Designing a helical minibinder against a Listeria XRE family transcriptional regulator

The chemical problem at this site was how to cover a hydrophobic surface that has charged and polar groups all around it. The target, an XRE family transcriptional regulator from Listeria (possibly just one domain of it), presents leucine, isoleucine, valine and phenylalanine side chains alongside lysines, glutamates and loop backbone. All structures here, and all judgments of stronger, weaker or unchanged binding, were computed rather than measured.

Target sequence: MYVDINGLKKKISEKNKSINNVADYLGIDRSTFYRKLQNGGLTFTIREVHKIVDGIPLSKKEATEIFLCKKSLKCDKQKLVKN

Starting binder, 76 residues: SDNMSPAEVRKMIRQVKERIREFARMIRENKRLLRRLLRQGGARARRRIRRTRRNIRIAKNMRGVAYYFLRLPEAS

In silico complex, binder last:
């Protein structure tokens, strides 16, 4: 189970936005947003996901591919901690 | 503008529903494991308990995200 963090960062950059711009838009600290990205994006709340989809923006297809990523080379680095 | 065909919309909906089922399985499996670990106790179990609780929280959150995507207006 993975979020495609690199795909998300790429879309942010393609839309001429920064990590800081997105954090402000979400209403969270830059450090909190950066930490969520570094930890694999699995802690984004539903409200945060909604705001990201609307604010960048992401298409429905792009949002599904990023936030509900099942498999990719990029996703493999951000898997859940195994027991 | 999002120009998905009806077939692409149906495929996306199927994929989101499959992800919901996967998250539900993960929640059940990790809850079962958590119960076993709580019976065991000890220092080694404490780290695994924290990790298992984290996995449950994450799977629940991502299930909620998936339900949100089912409600997105794209064809319905």
């Amino acid at each position: 189970m993975y979020v495609d963090i690199n795909g998300l960062k790429k879309k942010i950059s393609e839309k001429n936005k920064s990590i800081n711009n997105v954090a402000d838009y979400l209403g969270i600290d830059r450090s909190t947003f950066y930490r969520k990205l570094q930890n694999g994006g699995l802690t984004f709340t539903i409200r945060e996901v909604h705001k990201i989809v609307d604010g960048i923006p992401l298409s429905k297809k792009e949002a599904t591919e990023i936030f509900l990523c099942k498999k990719s080379l990029k996703c493999d680095k951000q898997k859940l901690v195994k027991n | 503008s999002d120009n998905m065909s009806p077939a692409e919309v149906r495929k996306m909906i199927r994929q989101v529903k499959e992800r919901i089922r996967e998250f539900a399985r993960m929640i059940r499996e990790n809850k079962r494991l958590l119960r076993r670990l709580l019976r065991q106790g000890g220092a080694r179990a404490r780290r695994r308990i924290r990790r298992t609780r984290r996995n449950i929280r994450i799977a629940k959150n991502m299930r909620g995200v998936a339900y949100y995507f089912l409600r997105l207006p794209e064809a319905s």

The binder met the target with two helices. Each step mutated the running best, initially this starting design, and its mutations were carried forward only if predicted binding improved.

1. As a result of R19Y/I58F, predicted affinity decreased sharply. In the binder's first helix, Arg19 had hydrogen-bonded to the backbone of target Leu68 and rested against Lys70, while Ile58 in the second helix had covered target Leu42. The mutant could not be placed reliably on the target, so there were no new contacts to show which mutation was responsible.

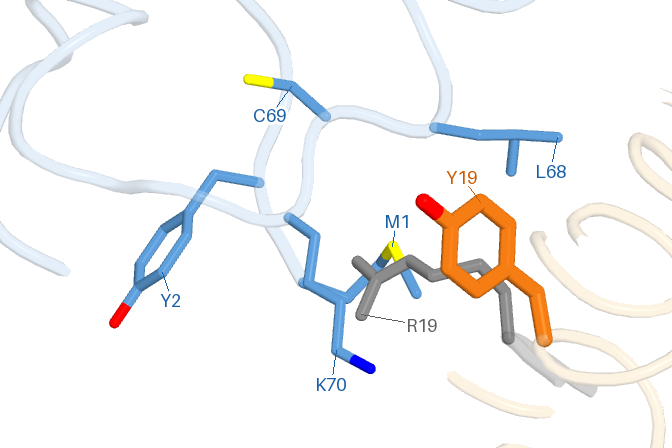
R19Y, with the old side chain in gray, the new one in orange, and target residues including Leu68, Cys69 and Lys70 in blue. Only one of the repeated predictions is pictured each time, with dashes for its possible hydrogen bonds; a bond that most other predictions lack is treated as absent in the text.

2. Following M12N/R51K/A66T, modelled binding was reduced. Binder Met12 had lain against target Lys60 and Thr64, whereas the shorter, polar asparagine only grazed Thr64. Lys51 lost the arginine's contacts with target Lys82 and Asn83. Thr66 kept target Leu68 and added Met1, but binder Phe23 came off Leu68. Poorer nonpolar packing was a plausible cause, though no single mutation could be blamed.

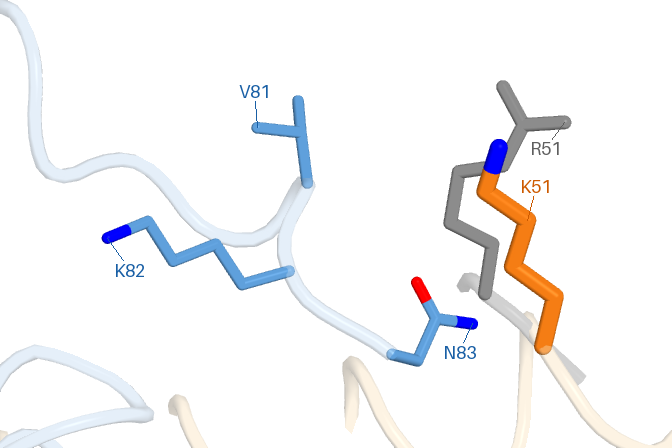
R51K beside target Val81, Lys82 and Asn83.

3. For the binder carrying V16M/M26H/T52L, association was predicted to be disfavored relative to the running best. Met16 reached target Thr64 as well as Leu68, and binder Glu74 gained a salt bridge to target Lys60. However, His26 kept target Met1 while losing Leu80, and binder Phe23 again left target Leu68. Position 52 had no lasting contact either way. The additions apparently failed to repay the disturbed hydrophobic packing.

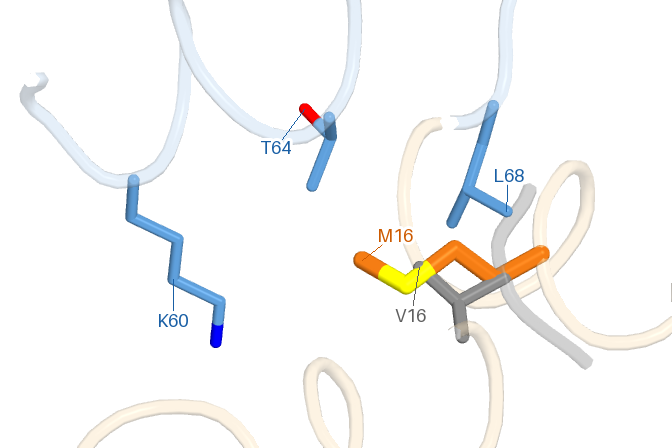
V16M with target Lys60, Thr64 and Leu68.

4. With E22D/R51F, computed affinity held. Shortening binder Glu22 to aspartate reduced its salt bridge with target Lys70 to a passing touch, and Phe51 gave up target Lys82 and Asn83. Binder Arg19 gained some packing against target Leu68. Neither lost interaction seemed essential, which made R51K a less likely culprit in step 2.

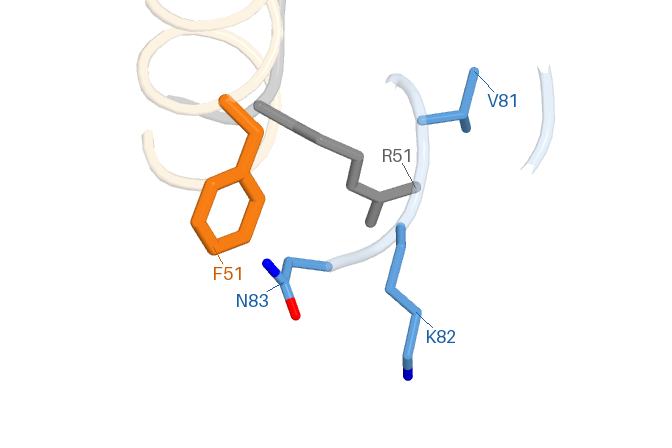
R51F near target Val81, Lys82 and Asn83.

5. Following E18Q/R19Y/P73Q, predicted binding was essentially unaltered. Gln18 lost the salt bridge to target Lys70. Tyr19 lay against target Met1, Leu68 and Lys70, hydrogen-bonding to the backbone of Lys70 in place of Leu68. Gln73, like the proline, only skimmed the target. Binder Ser76 gained contact with target Lys60 as Met12 lost it, and binder Phe23 left target Leu68. Since tyrosine was tolerated here, suspicion for step 1 shifted toward I58F.

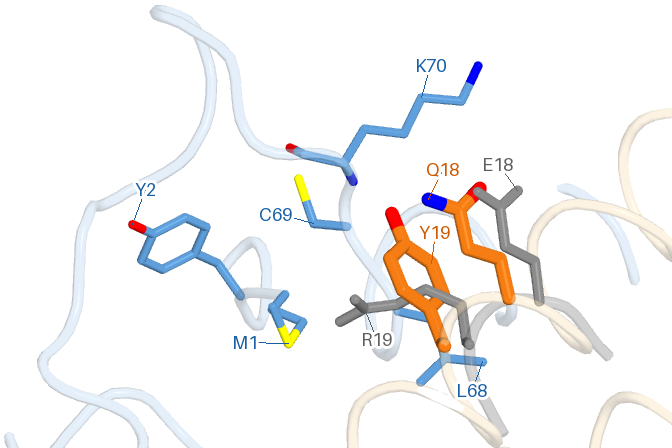
R19Y and E18Q with target Met1, Leu68 and Lys70.

6. For the binder carrying R19K/R48K/G64A, modelled association was on par with the running best. Lys19 lost the backbone hydrogen bond and merely brushed target Leu68, Cys69 and Ser72, while binder Phe23 slipped off Leu68. The new methyl group of Ala64 settled against target Ile46, and position 48 stayed unengaged. Either the losses were cheap, or alanine, a better helix former than glycine, offset them.

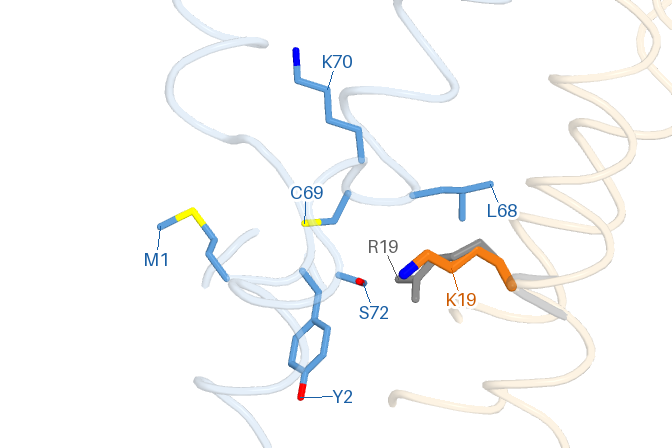
R19K alongside target Leu68, Cys69, Lys70 and Ser72.

7. As a result of R51F/T52A/M62N, predicted affinity decreased. Binder Met62 had spanned target Met1 and Leu42, but asparagine reached only Met1. Binder Met12 and Tyr68 lost target Lys60 and Ile46, respectively, and binder Asp2 came near the like charge of target Glu62. Phe51 again made no lasting contact, as tolerated in step 4, and position 52 remained off the interface. That pointed to M62N, which put a short amide against a nonpolar patch.

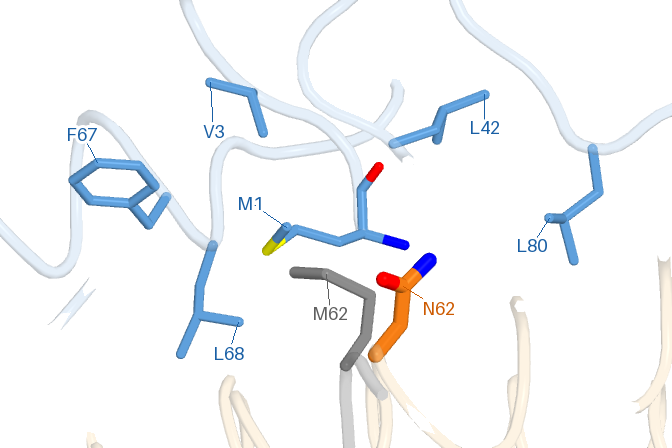
M62N among target Met1, Val3, Leu42 and Phe67.

8. Following K17R/R48E/R63K, computed binding was about the same. None of these binder positions held a stable target contact before or after. Even the charge reversal at position 48 passed quietly, as one would expect of a side chain facing solvent.

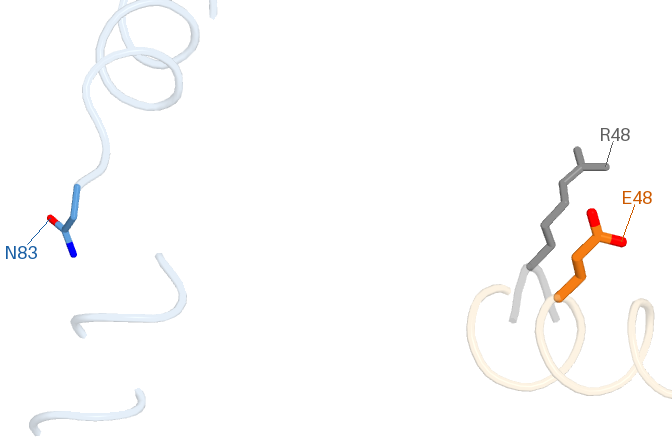
R48E and target Asn83.

9. For the binder carrying Q15E/V65I/L72A, predicted association was favored over the running best. Where Gln15 had been unengaged, Glu15 formed a salt bridge with target Lys70. Ile65 kept the valine's partners, target Ile46 and Val49, with an extra carbon that may have filled the space more snugly. Ala72 traded the leucine's packing against target Lys60 for a hydrogen bond from its own backbone. Any of these could have helped, and all three were carried into the new running best.

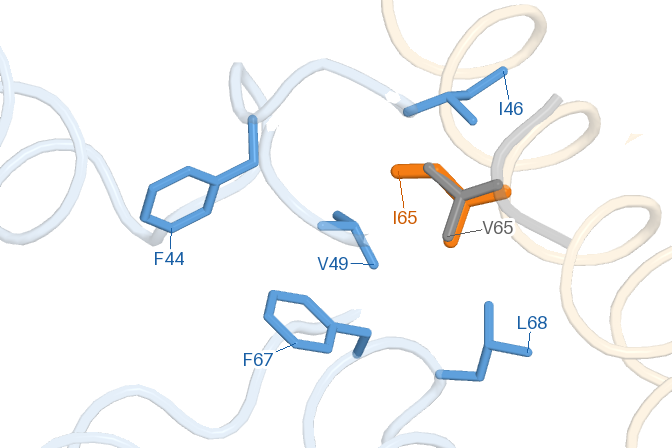
V65I with target Phe44, Ile46, Val49 and Phe67.

10. As a result of M4R/F23G/F69M, modelled affinity fell steeply. Binder Phe23 had covered target Met1 and Leu68, and glycine left only a trace of contact with Met1. Met69 retained target Ala63 and Leu68 but lost Val49, Val53, Phe67 and a backbone hydrogen bond to Lys60. Arg4 gave up target Lys61. Elsewhere, binder Ile65 gained target Leu68 and binder Tyr68 lost target Ile46. F23G was a reasonable suspect, since glycine both removes hydrophobic surface and destabilizes helices, but it was not tested alone.

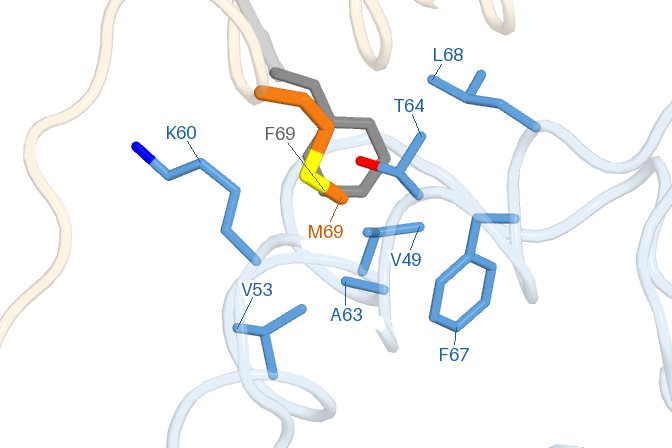
F69M among target Val49, Val53, Ala63, Phe67 and Leu68.

11. Following A66L/A72S/P73I, predicted binding was effectively unchanged. Binder Ala66 had sat against target Leu68, yet the larger leucine only grazed Phe67 and Leu68. Ser72 preserved the backbone hydrogen bond to target Lys60, and Ile73 reached target Thr64. Binder Asp2 gained hydrogen bonds to target Ser59 and Lys60, while binder Met12, Val16 and Arg19 each lost some packing. Gains and losses appeared to cancel.

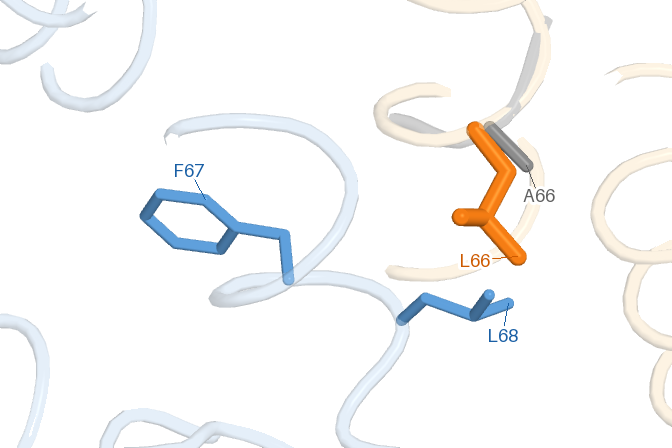
A66L next to target Phe67 and Leu68.

12. For the binder carrying F69L/P73L, computed association was favored over the running best, and both mutations were kept. Leu69 held target Ala63 and Leu68 without the ring's reach to Val49, Val53 and Phe67. Leu73 lightly touched target Lys60 and Thr64, where proline had made no stable contact. Binder Asp2 gained hydrogen bonds to target Ser59 and the Lys60 backbone, although binder Met12 lost Lys60 and binder Tyr68 lost target Ile46 and its hydrogen bond to His50. These contacts did not clearly explain the gain; leucine may have fitted more easily at 69, or removing proline may have steadied the helix end.

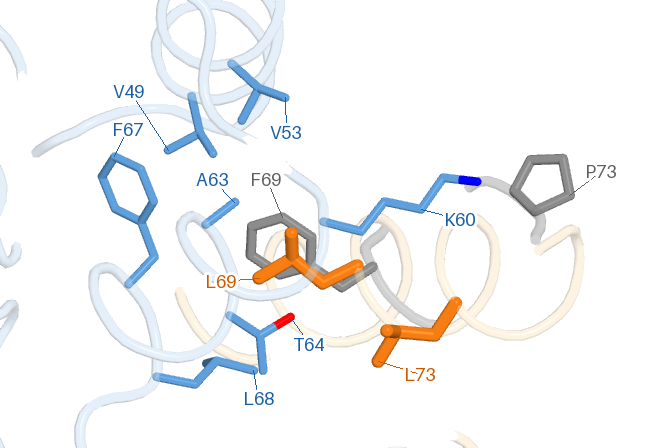
F69L and P73L with target Lys60, Ala63, Thr64 and Leu68.

13. As a result of I58L/L73D, predicted affinity decreased greatly. Leu58 kept target Leu42 and added Leu80, and Asp73 still skimmed target Lys60 and Thr64, but binder Asp2 lost its hold on Ser59 and Lys60. The contacts at the mutated positions hardly accounted for such a drop. Aspartate is a poor helix former and may have been unwelcome near a target helix bearing Glu62 and Glu65. Alternatively, position 58 may have needed the branching of isoleucine, consistent with step 1.

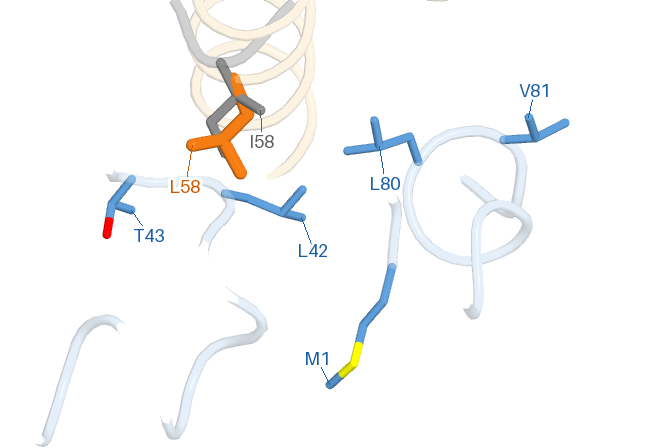
I58L near target Met1, Leu42 and Leu80.

14. Following M26Q/N55W, modelled binding was largely unaltered. Binder Met26 no longer had a stable contact in this running best, and glutamine made none either. Trp55 exchanged the asparagine's hydrogen bond to the backbone of target Val81 for glancing contacts with Leu80, Val81 and Asn83. As in step 4, the target's C-terminal tail seemed undemanding.

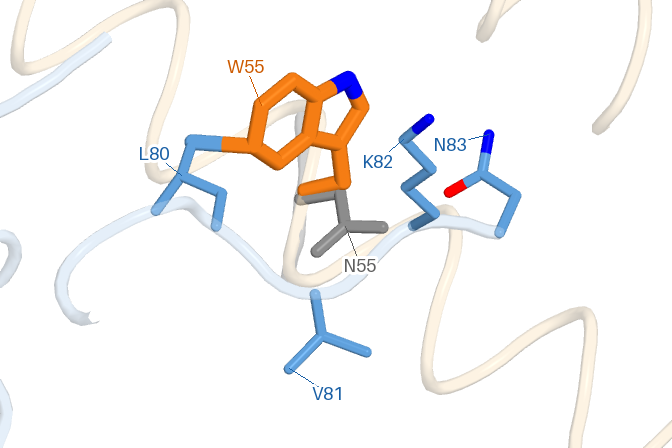
N55W beside target Leu80, Val81, Lys82 and Asn83.

15. For the binder carrying N61G/M62K, predicted association was disfavored relative to the running best. Gly61 lost the asparagine's hydrogen bond to the backbone of target Phe44 and only brushed Ile46. Lys62 kept target Met1 but lost Leu42, and binder Ala72 came away from target Lys60. The echo of step 7 suggested that position 62 needed a nonpolar side chain, although the missing hydrogen bond and a glycine within the helix could also have contributed.

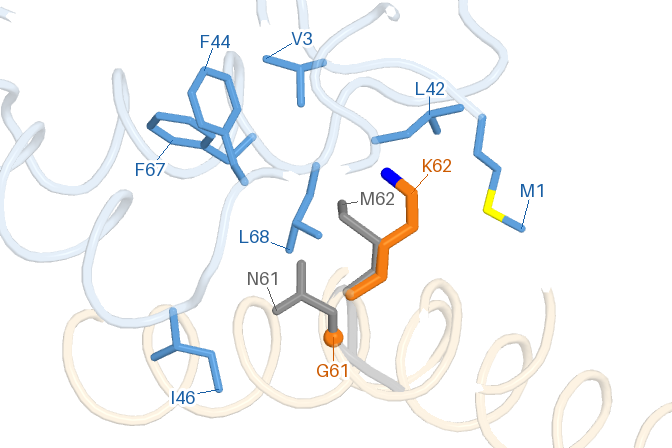
M62K and N61G with target Met1, Leu42, Phe44 and Ile46.

16. As a result of E18P/F23Q, computed affinity dropped sharply. Gln23 still met target Met1 but no longer covered Leu68, and binder Arg19 picked up Met1. Position 18 had no lasting contact before or after, so any harm from proline probably came through distortion of the first helix. Both replacements of binder Phe23 had now accompanied large predicted losses, though each came with other mutations.

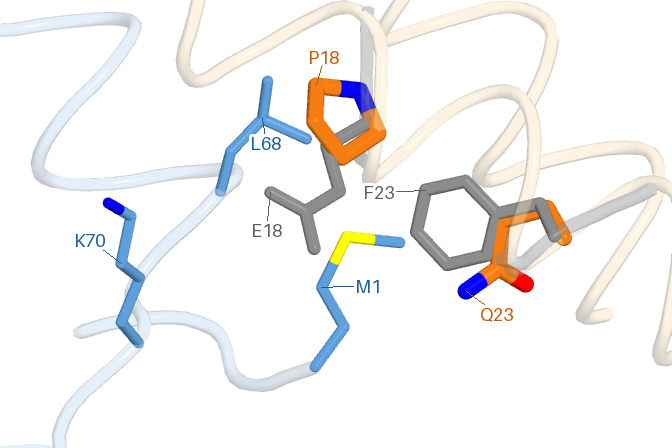
F23Q and E18P with target Met1, Leu68 and Lys70.

17. Following E15K/R48N, predicted binding was about unchanged. In this running best, Glu15 only grazed target Lys70 and Arg48 only grazed target Asn83, and neither replacement kept a stable contact. Binder Glu22 formed a salt bridge with Lys70, perhaps compensating. Binder Leu33 and Asn55 let go of the target's tail, and binder Met62 lost target Met1. The acid introduced in step 9 thus appeared dispensable in this background.

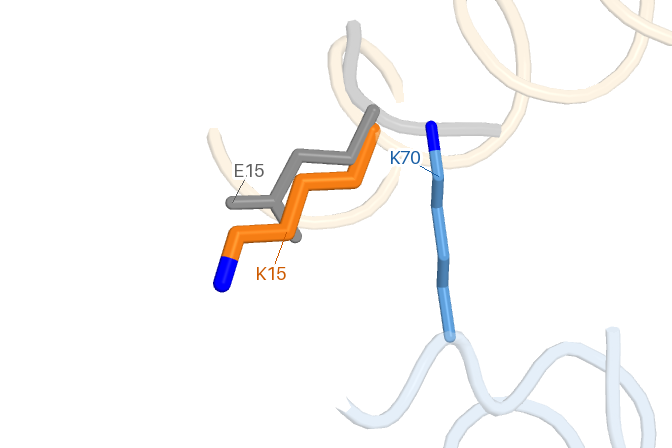
E15K and target Lys70.

18. For the binder carrying R48Y/Y68W/L69F, modelled association was disfavored relative to the running best. Trp68 added target Val53 to the tyrosine's Val49 and His50, and Phe69 added target Thr64 and Phe67 to the leucine's Ala63 and Leu68. Tyr48 made no stable contact, at a position that had tolerated other changes. The broader contacts did not explain the loss, but two adjacent bulky rings may have crowded the interface.

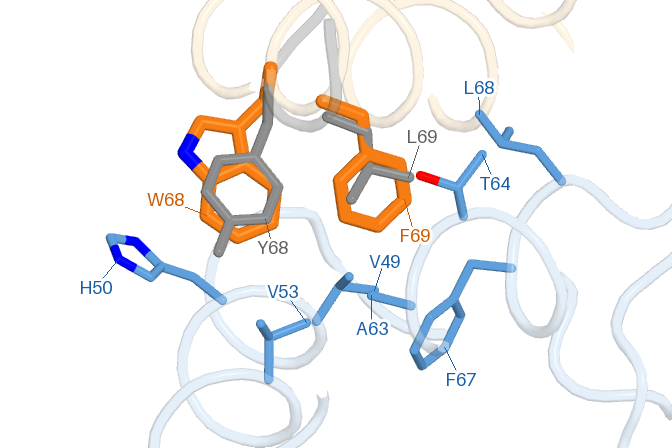
L69F and Y68W among target Val49, His50, Val53, Ala63 and Phe67.

The best design overall came from step 12. It carried Q15E/V65I/F69L/L72A/P73L and was predicted to bind far better than the start.

Final sequence: SDNMSPAEVRKMIREVKERIREFARMIRENKRLLRRLLRQGGARARRRIRRTRRNIRIAKNMRGIAYYLLRALEAS

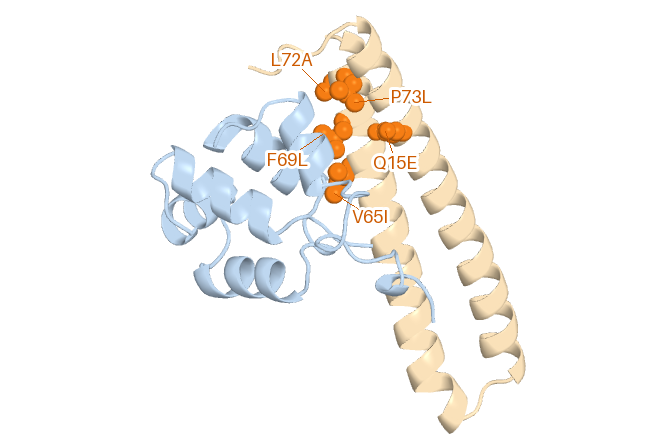
The whole final complex, with the target in pale blue, the binder in pale orange, and side chains that differ from the start as orange spheres.

The predictions favored a well-fitted hydrophobic face on two intact helices. Binder Val16, Phe23, Ala66 and Leu69 surrounded target Leu68, binder Ile58 and Met62 covered target Leu42, and binder Met12 lay against target Thr64. The preferred combination had phenylalanine at 23, isoleucine at 58, methionine at 12 and 62, isoleucine at 65 against target Ile46 and Val49, and tyrosine at 68 against target Val49 and His50. Leucines at 69 and 73 and a small residue at 72 completed the second helix. Because mutations always came in groups, these individual preferences remained inferences.

Around that face, the favored design made hydrogen bonds from binder Asn61 to the backbone of target Phe44, and from binder Asp2 to target Ser59 and the neighboring backbone. Individual salt bridges to target Lys70 and contacts with the target's tail were negotiable, as was the side chain at binder position 19. The predictions went against designs with polar replacements at binder positions 12, 23 or 62, substitutions at 58, aspartate at 73, new glycine or proline within a helix, or tryptophan and phenylalanine together at 68 and 69.